# Mutating a minibinder against a Dietzia YbjN domain-containing protein

The target is a YbjN domain-containing protein from Dietzia: MHNSAAQGDFDPYAAYRPTDPEDFAAAVDDALQLYYGHRIEPNEDGGYPIQIGTGGMVVTPRPEGVLSIVSFVVSGMENPPAAAPVVNQLNDRTTFARFQILDDLVVASCDAPALPFVPQHLYTLINTVGHALDIAGPELTAVAGGRTILDILQTSD

The starting minibinder: GERLRVEVRGGIVEFEVEFPADSRKERLAGAREIVRRIVENLDEIYRNARTLEERIIDVRTGELLNRFSLEVEPEEVREGMALALSSLLIALLV

All structures and binding outcomes here are computed predictions, not experimental measurements.

## Variant 1: p.Leu28Arg

Q: After p.Leu28Arg, in its first helix, does the binder attach better than before?

A: No, it is predicted to attach about as before. Arginine keeps leucine's contacts with target Leu102, Asp103 and Leu105 and adds a salt bridge to Asp103, while binder Asn66 loses its hydrogen bond to target Asp45. The starting design remains the parent, the best design so far, on which the next mutation is made.

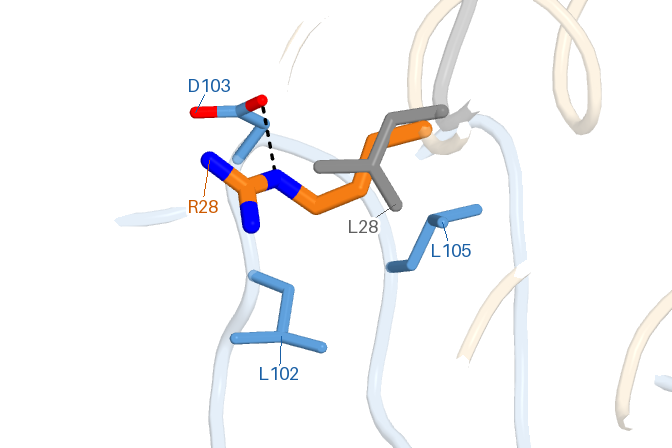
Binder p.Leu28Arg, with the old side chain gray, the new one orange, and target Leu102, Asp103 and Leu105 blue. Here and below, any dashes link polar atoms that lie close in one sampled model; some don't hold up in repeat predictions, and the text doesn't count them.

## Variant 2: p.Val35Ile

Q: Does the p.Val35Ile variant bind more tightly or more loosely than the parent?

A: Neither; predicted binding is about the same. Both side chains reach from the first helix to target Ile152, and the extra carbon finds no new partner. Binder Asn66 again loses its bond to target Asp45. The parent stays.

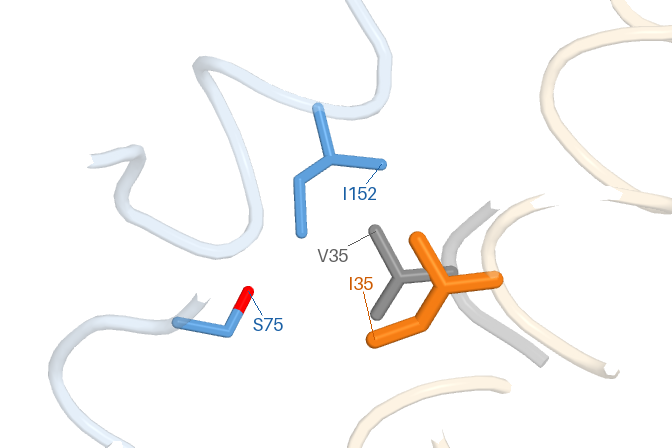
Binder p.Val35Ile beside target Ser75 and Ile152.

## Variant 3: p.Ser87Val

Q: Which way does binding move with p.Ser87Val, in the binder's second helix?

A: Upward: predicted binding improves. Serine's hydrogen bond to target Asn43 gives way to valine resting against target Pro49, whose nonpolar ring plausibly suits a hydrophobic neighbor. Binder Ser86 also gains a hydrogen bond to the backbone of target Gly56, while binder Asn66 gains contact with target Asn43 and loses its bond to Asp45. This variant becomes the parent.

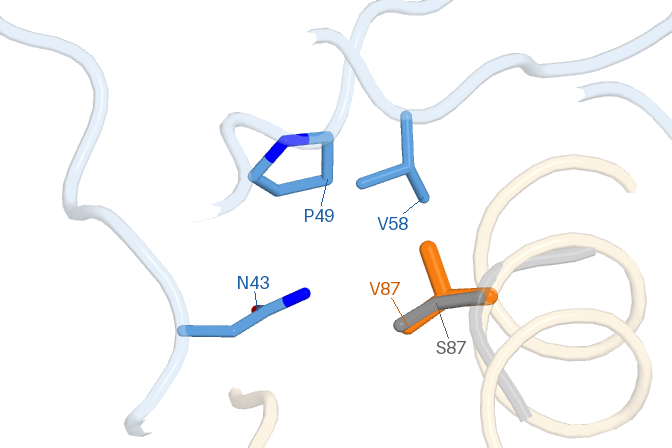
Binder p.Ser87Val with target Asn43, Pro49 and Val58.

## Variant 4: p.Leu93Val

Q: Could p.Leu93Val, at the end of the second helix, cost the binder some grip?

A: No, the modelled grip tightens. Valine touches target Leu105 as leucine does, and binder Asn66 loses its contact with target Asn43. The shorter side chain may fit more comfortably, but the contacts do not explain the gain. The mutation joins p.Ser87Val in the parent.

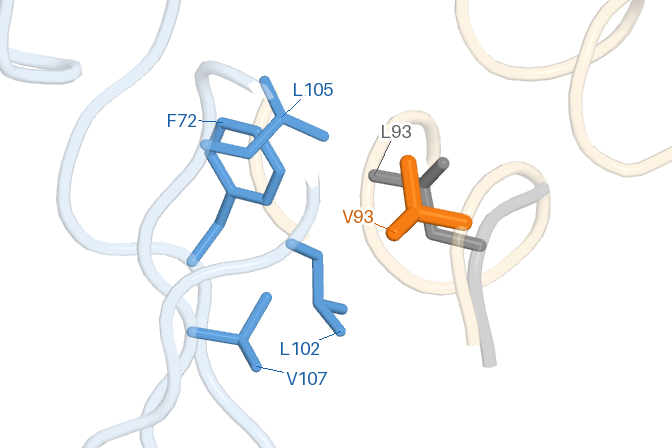
Binder p.Leu93Val among target Phe72, Leu102, Leu105 and Val107.

## Variant 5: p.Leu83Ile

Q: Does the binder attach better after p.Leu83Ile, in the second helix?

A: No, it is predicted to attach less well. Leucine lies along a target strand, against Pro49, Ile50 and Gln51; isoleucine misses Ile50. The two side chains are equal in size, so the position of the branch probably matters. The parent keeps Leu83.

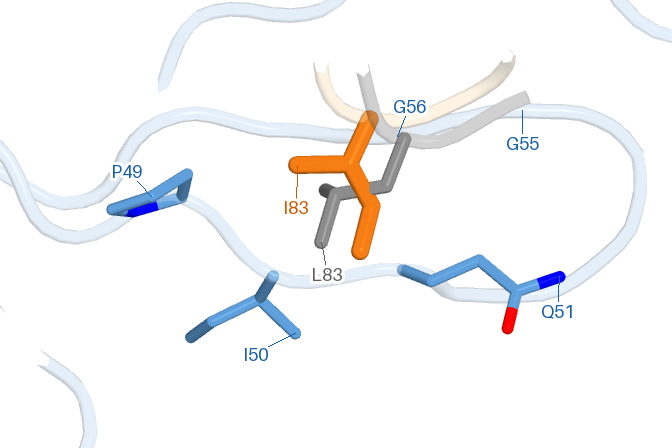
Binder p.Leu83Ile with target Pro49, Ile50 and Gln51.

## Variant 6: p.Leu42Ile

Q: Is binding tighter or looser with p.Leu42Ile, in the first helix?

A: Neither; the variant is expected to bind about as well. Leucine meets target Leu153 and Thr155, isoleucine only Leu153. That hydrophobic pairing seems to be the more important part. The parent is unchanged.

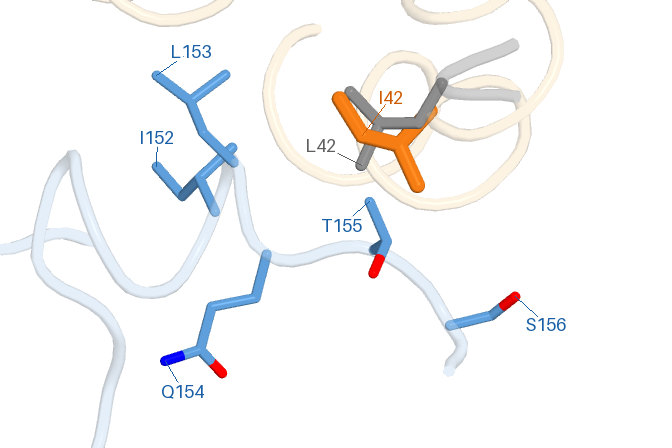
Binder p.Leu42Ile beside the target stretch from Ile152 to Ser156.

## Variant 7: p.Asn66Ser

Q: In which direction does p.Asn66Ser, in the binder's fourth strand, shift binding?

A: In neither direction, by prediction. Asparagine hydrogen-bonds to the backbone of target Glu44, whereas the shorter serine makes no lasting contact. The bond may be worth little because water can satisfy the same groups. The parent keeps Asn66.

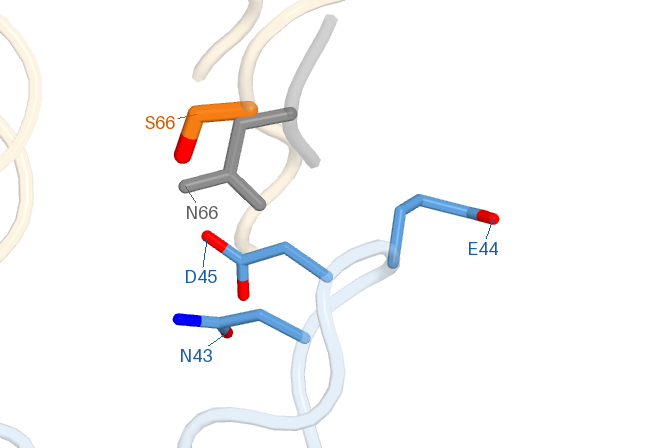
Binder p.Asn66Ser with target Asn43, Glu44 and Asp45.

## Variant 8: p.Leu65Phe

Q: Could p.Leu65Phe, in the same strand, weaken the binder's grip?

A: Yes, the predicted grip loosens greatly. Neither side chain holds steadily to the target, yet the binder shifts its position. Direct contacts offer no explanation; perhaps the bulky ring disturbs the binder's own packing. The mutation is dropped.

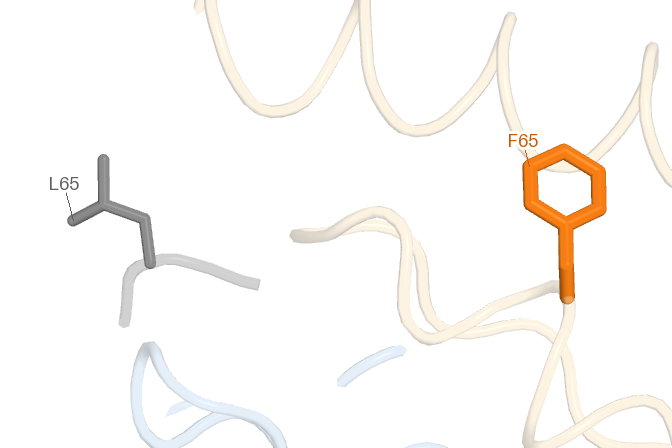
Binder p.Leu65Phe, with the old binder laid onto the new pose and no target residue near enough to draw.

## Variant 9: p.Leu28Arg

Q: With Val87 and Val93 now in the binder, does p.Leu28Arg make it attach better?

A: Yes, it is predicted to attach better. In this parent, Leu28 touches only target Leu105; arginine instead lies against target Asp103 and forms a salt bridge with it. Binder Leu85 gains target Leu153, while binder Arg32 loses its own bridge to Asp103 and binder Val35 leaves target Ile152.

The same mutation also pairs with Asp103 in the starting design, without predicted benefit, so its value apparently depends on the surrounding interface. It is carried forward with both valines.

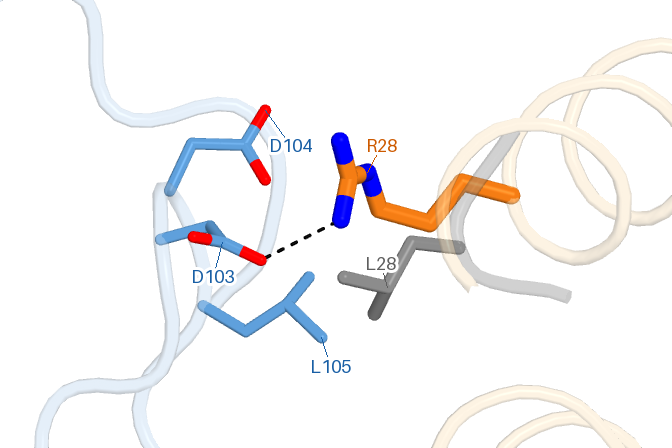
Binder p.Leu28Arg with target Asp103, Asp104 and Leu105.

## Variant 10: p.Ile34Val

Q: Does p.Ile34Val, in the first helix, make binding tighter or looser?

A: Neither; computed binding is much the same. Neither residue has a steady partner on the target, and the binder seems to tolerate the lost carbon. The parent keeps Ile34.

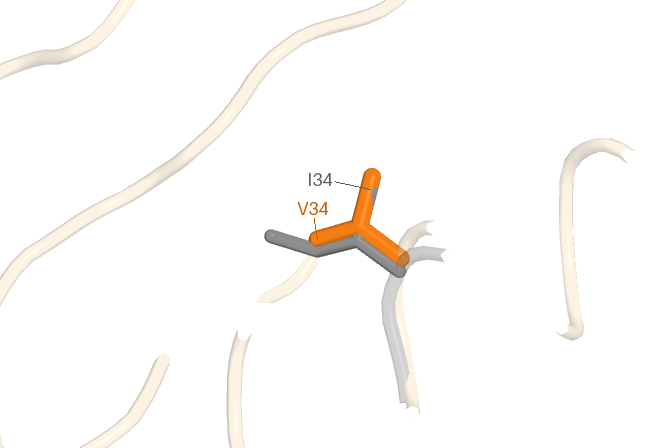
Binder p.Ile34Val, with no target residue near enough to draw.

## Variant 11: p.Ala84Phe

Q: Which way does p.Ala84Phe, in the second helix, move binding?

A: Neither way, in the prediction. Despite its size, phenylalanine, like alanine, finds no lasting hold on the target. Binder Glu79 gains a backbone hydrogen bond to target Gln51 and binder Val93 reaches target Phe72, but added contacts need not mean a better design. The parent stays.

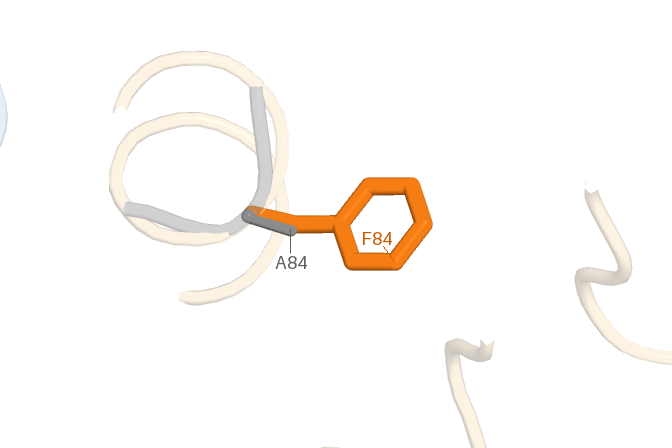
Binder p.Ala84Phe, with no target residue close enough to show.

## Variant 12: p.Leu42Asn

Q: Could p.Leu42Asn cost the binder some of its hold?

A: Yes, the modelled hold loosens. Asparagine keeps leucine's contact with target Leu153 and adds hydrogen bonds to the backbone of Leu153 and Gln154. Binder Arg28 also gains target Leu102, and binder Val35 and Val39 gain target Ile152. These additions may not repay the cost of stripping water from an amide and giving up a hydrophobic side chain. Leu42 stays.

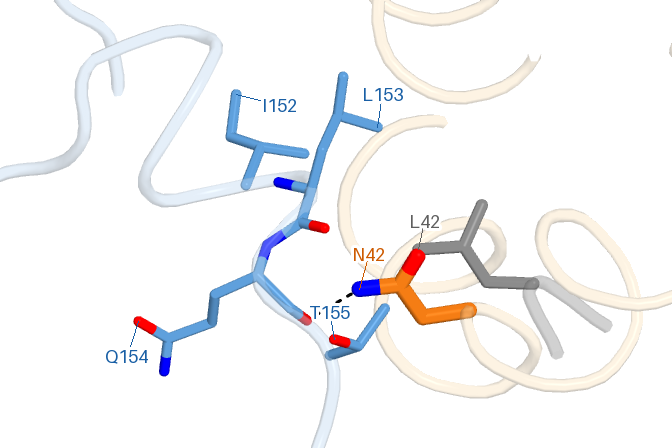
Binder p.Leu42Asn with target Ile152, Leu153, Gln154 and Thr155.

## Variant 13: p.Leu89Gly

Q: After p.Leu89Gly, in the second helix, does the binder attach better?

A: No, it is predicted to attach far less well. Leucine presses against target Phe72; with glycine, the binder cannot be placed reliably at all. Glycine removes the nonpolar side chain and may also destabilize the helix that supplies much of the interface. The parent keeps Leu89.

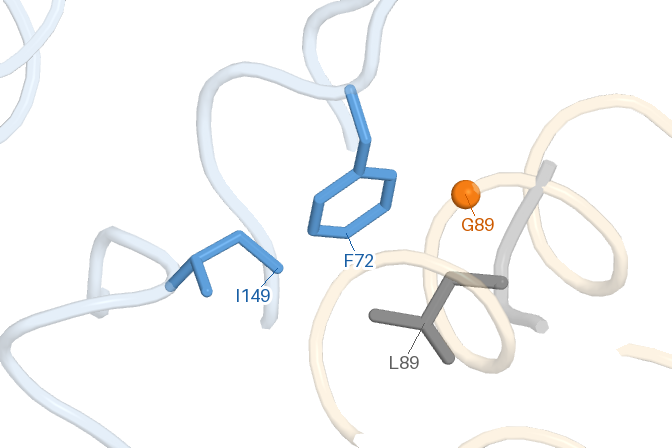
Binder p.Leu89Gly laid onto the parent's pose, with target Phe72 and Ile149.

## Variant 14: p.Leu42Ser

Q: Does the p.Leu42Ser variant bind more tightly or more loosely than the parent?

A: More loosely, by prediction. Serine loses target Leu153 and only grazes Ser156, although binder Glu79 gains contact with target Gln51. With isoleucine tolerated earlier and both polar replacements unfavorable, this position appears to need a sizable hydrophobic side chain. The mutation is set aside.

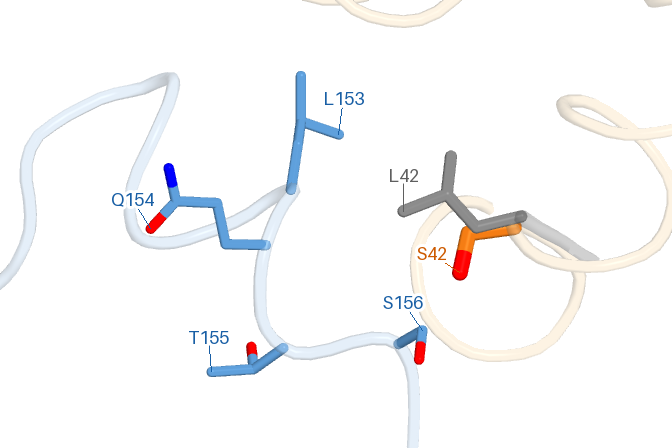
Binder p.Leu42Ser with target Leu153, Gln154, Thr155 and Ser156.

## Variant 15: p.Arg78Thr

Q: In which direction does binding go with p.Arg78Thr, in the second helix?

A: Steeply downward, in the prediction. Arginine only brushes target Leu153, yet with threonine the binder's placement becomes uncertain. So faint a contact hardly explains the loss; threonine's poorer fit in helices or the missing charge might. The parent keeps Arg78.

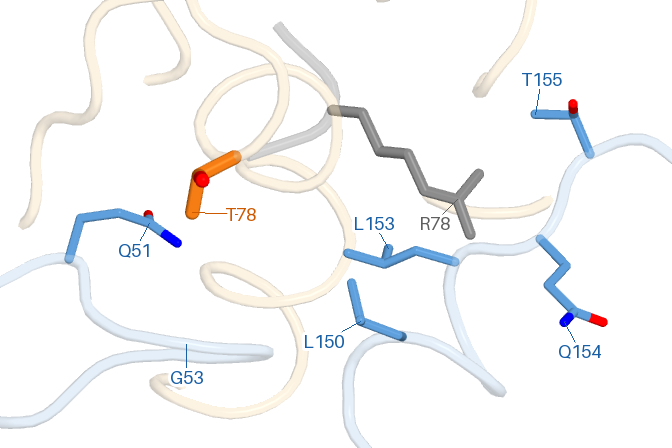
Binder p.Arg78Thr laid onto the parent's pose, with target residues including Gln51, Leu150 and Leu153.

## Variant 16: p.Leu65His

Q: Could p.Leu65His loosen the binder's grip?

A: Yes, the predicted grip is far weaker. In this parent, leucine just skims target Glu44, and the histidine variant has no dependable docking arrangement. Since phenylalanine also fares badly here, leucine's shape may support the binder's fold in a way that neither ring can. Leu65 stays.

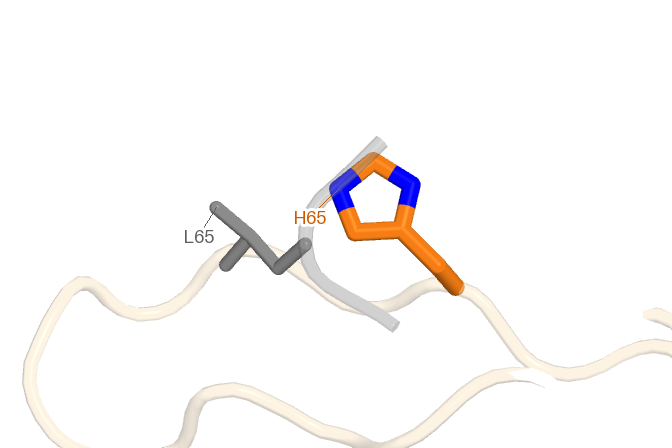
Binder p.Leu65His laid onto the parent's pose, with no target residue near enough to draw.

## Variant 17: p.Leu89His

Q: Does the binder attach better after p.Leu89His?

A: No, it is expected to attach much less well. Histidine still meets target Phe72, and binder Glu79 gains contact with target Gln51, so contacts alone miss the cause. Taken with the glycine result, this suggests that the site needs nonpolar bulk, which a polar ring supplies poorly. The parent is retained.

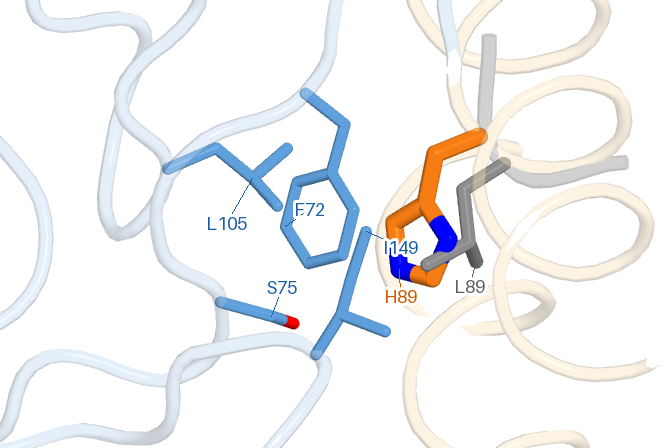
Binder p.Leu89His among target Phe72, Ser75, Leu105 and Ile149.

## The resulting design

The best design overall carries p.Leu28Arg, p.Ser87Val and p.Leu93Val: GERLRVEVRGGIVEFEVEFPADSRKERRAGAREIVRRIVENLDEIYRNARTLEERIIDVRTGELLNRFSLEVEPEEVREGMALALSVLLIALVV

It is predicted to bind far better than the starting design, and its interface is modelled with confidence.

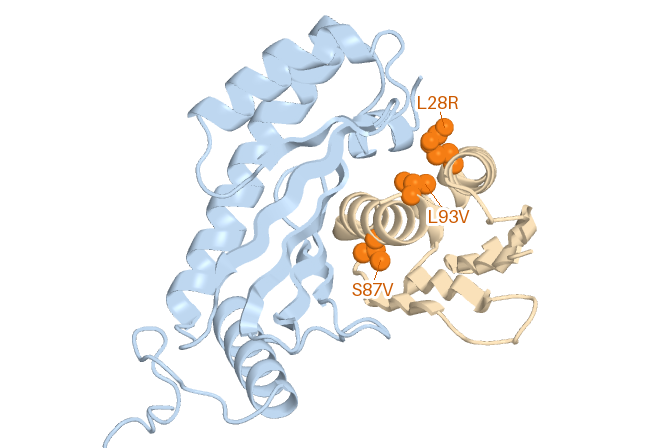
The whole final complex, with the target pale blue, the binder pale orange, and binder Arg28, Val87 and Val93 as orange spheres.

## What does this target want from a binder?

The predictions favor a largely hydrophobic second helix laid against the target's strands. Binder Leu83 spans target Pro49, Ile50 and Gln51, and binder Leu89 meets target Phe72; leucine beats every replacement tried at both. Valine is preferred to serine at binder position 87, against target Pro49, and to leucine at 93, against target Leu105.

Several untested residues complete this surface. Binder Leu85 touches target Ile149, Ile152 and Leu153, binder Ile90 covers target Val58, Val70 and Ser71, and binder Ser86 hydrogen-bonds to the backbone of target Gly56. Outside the helix, binder Leu64, Phe68 and Val94 meet target Glu44, Pro49 and Val107, respectively.

On the binder's first helix, the predictions favor leucine or isoleucine at position 42 against target Leu153, whose backbone also bonds to binder Tyr46. With both valines present, they favor arginine at 28, which joins binder Arg24 in pairing with target Asp103.

They argue against polar side chains at binder position 42, isoleucine at 83, and glycine or histidine at 89. They also favor keeping binder Leu65 and Arg78: both hardly touch the target, yet every replacement tried there brings a large predicted loss of binding.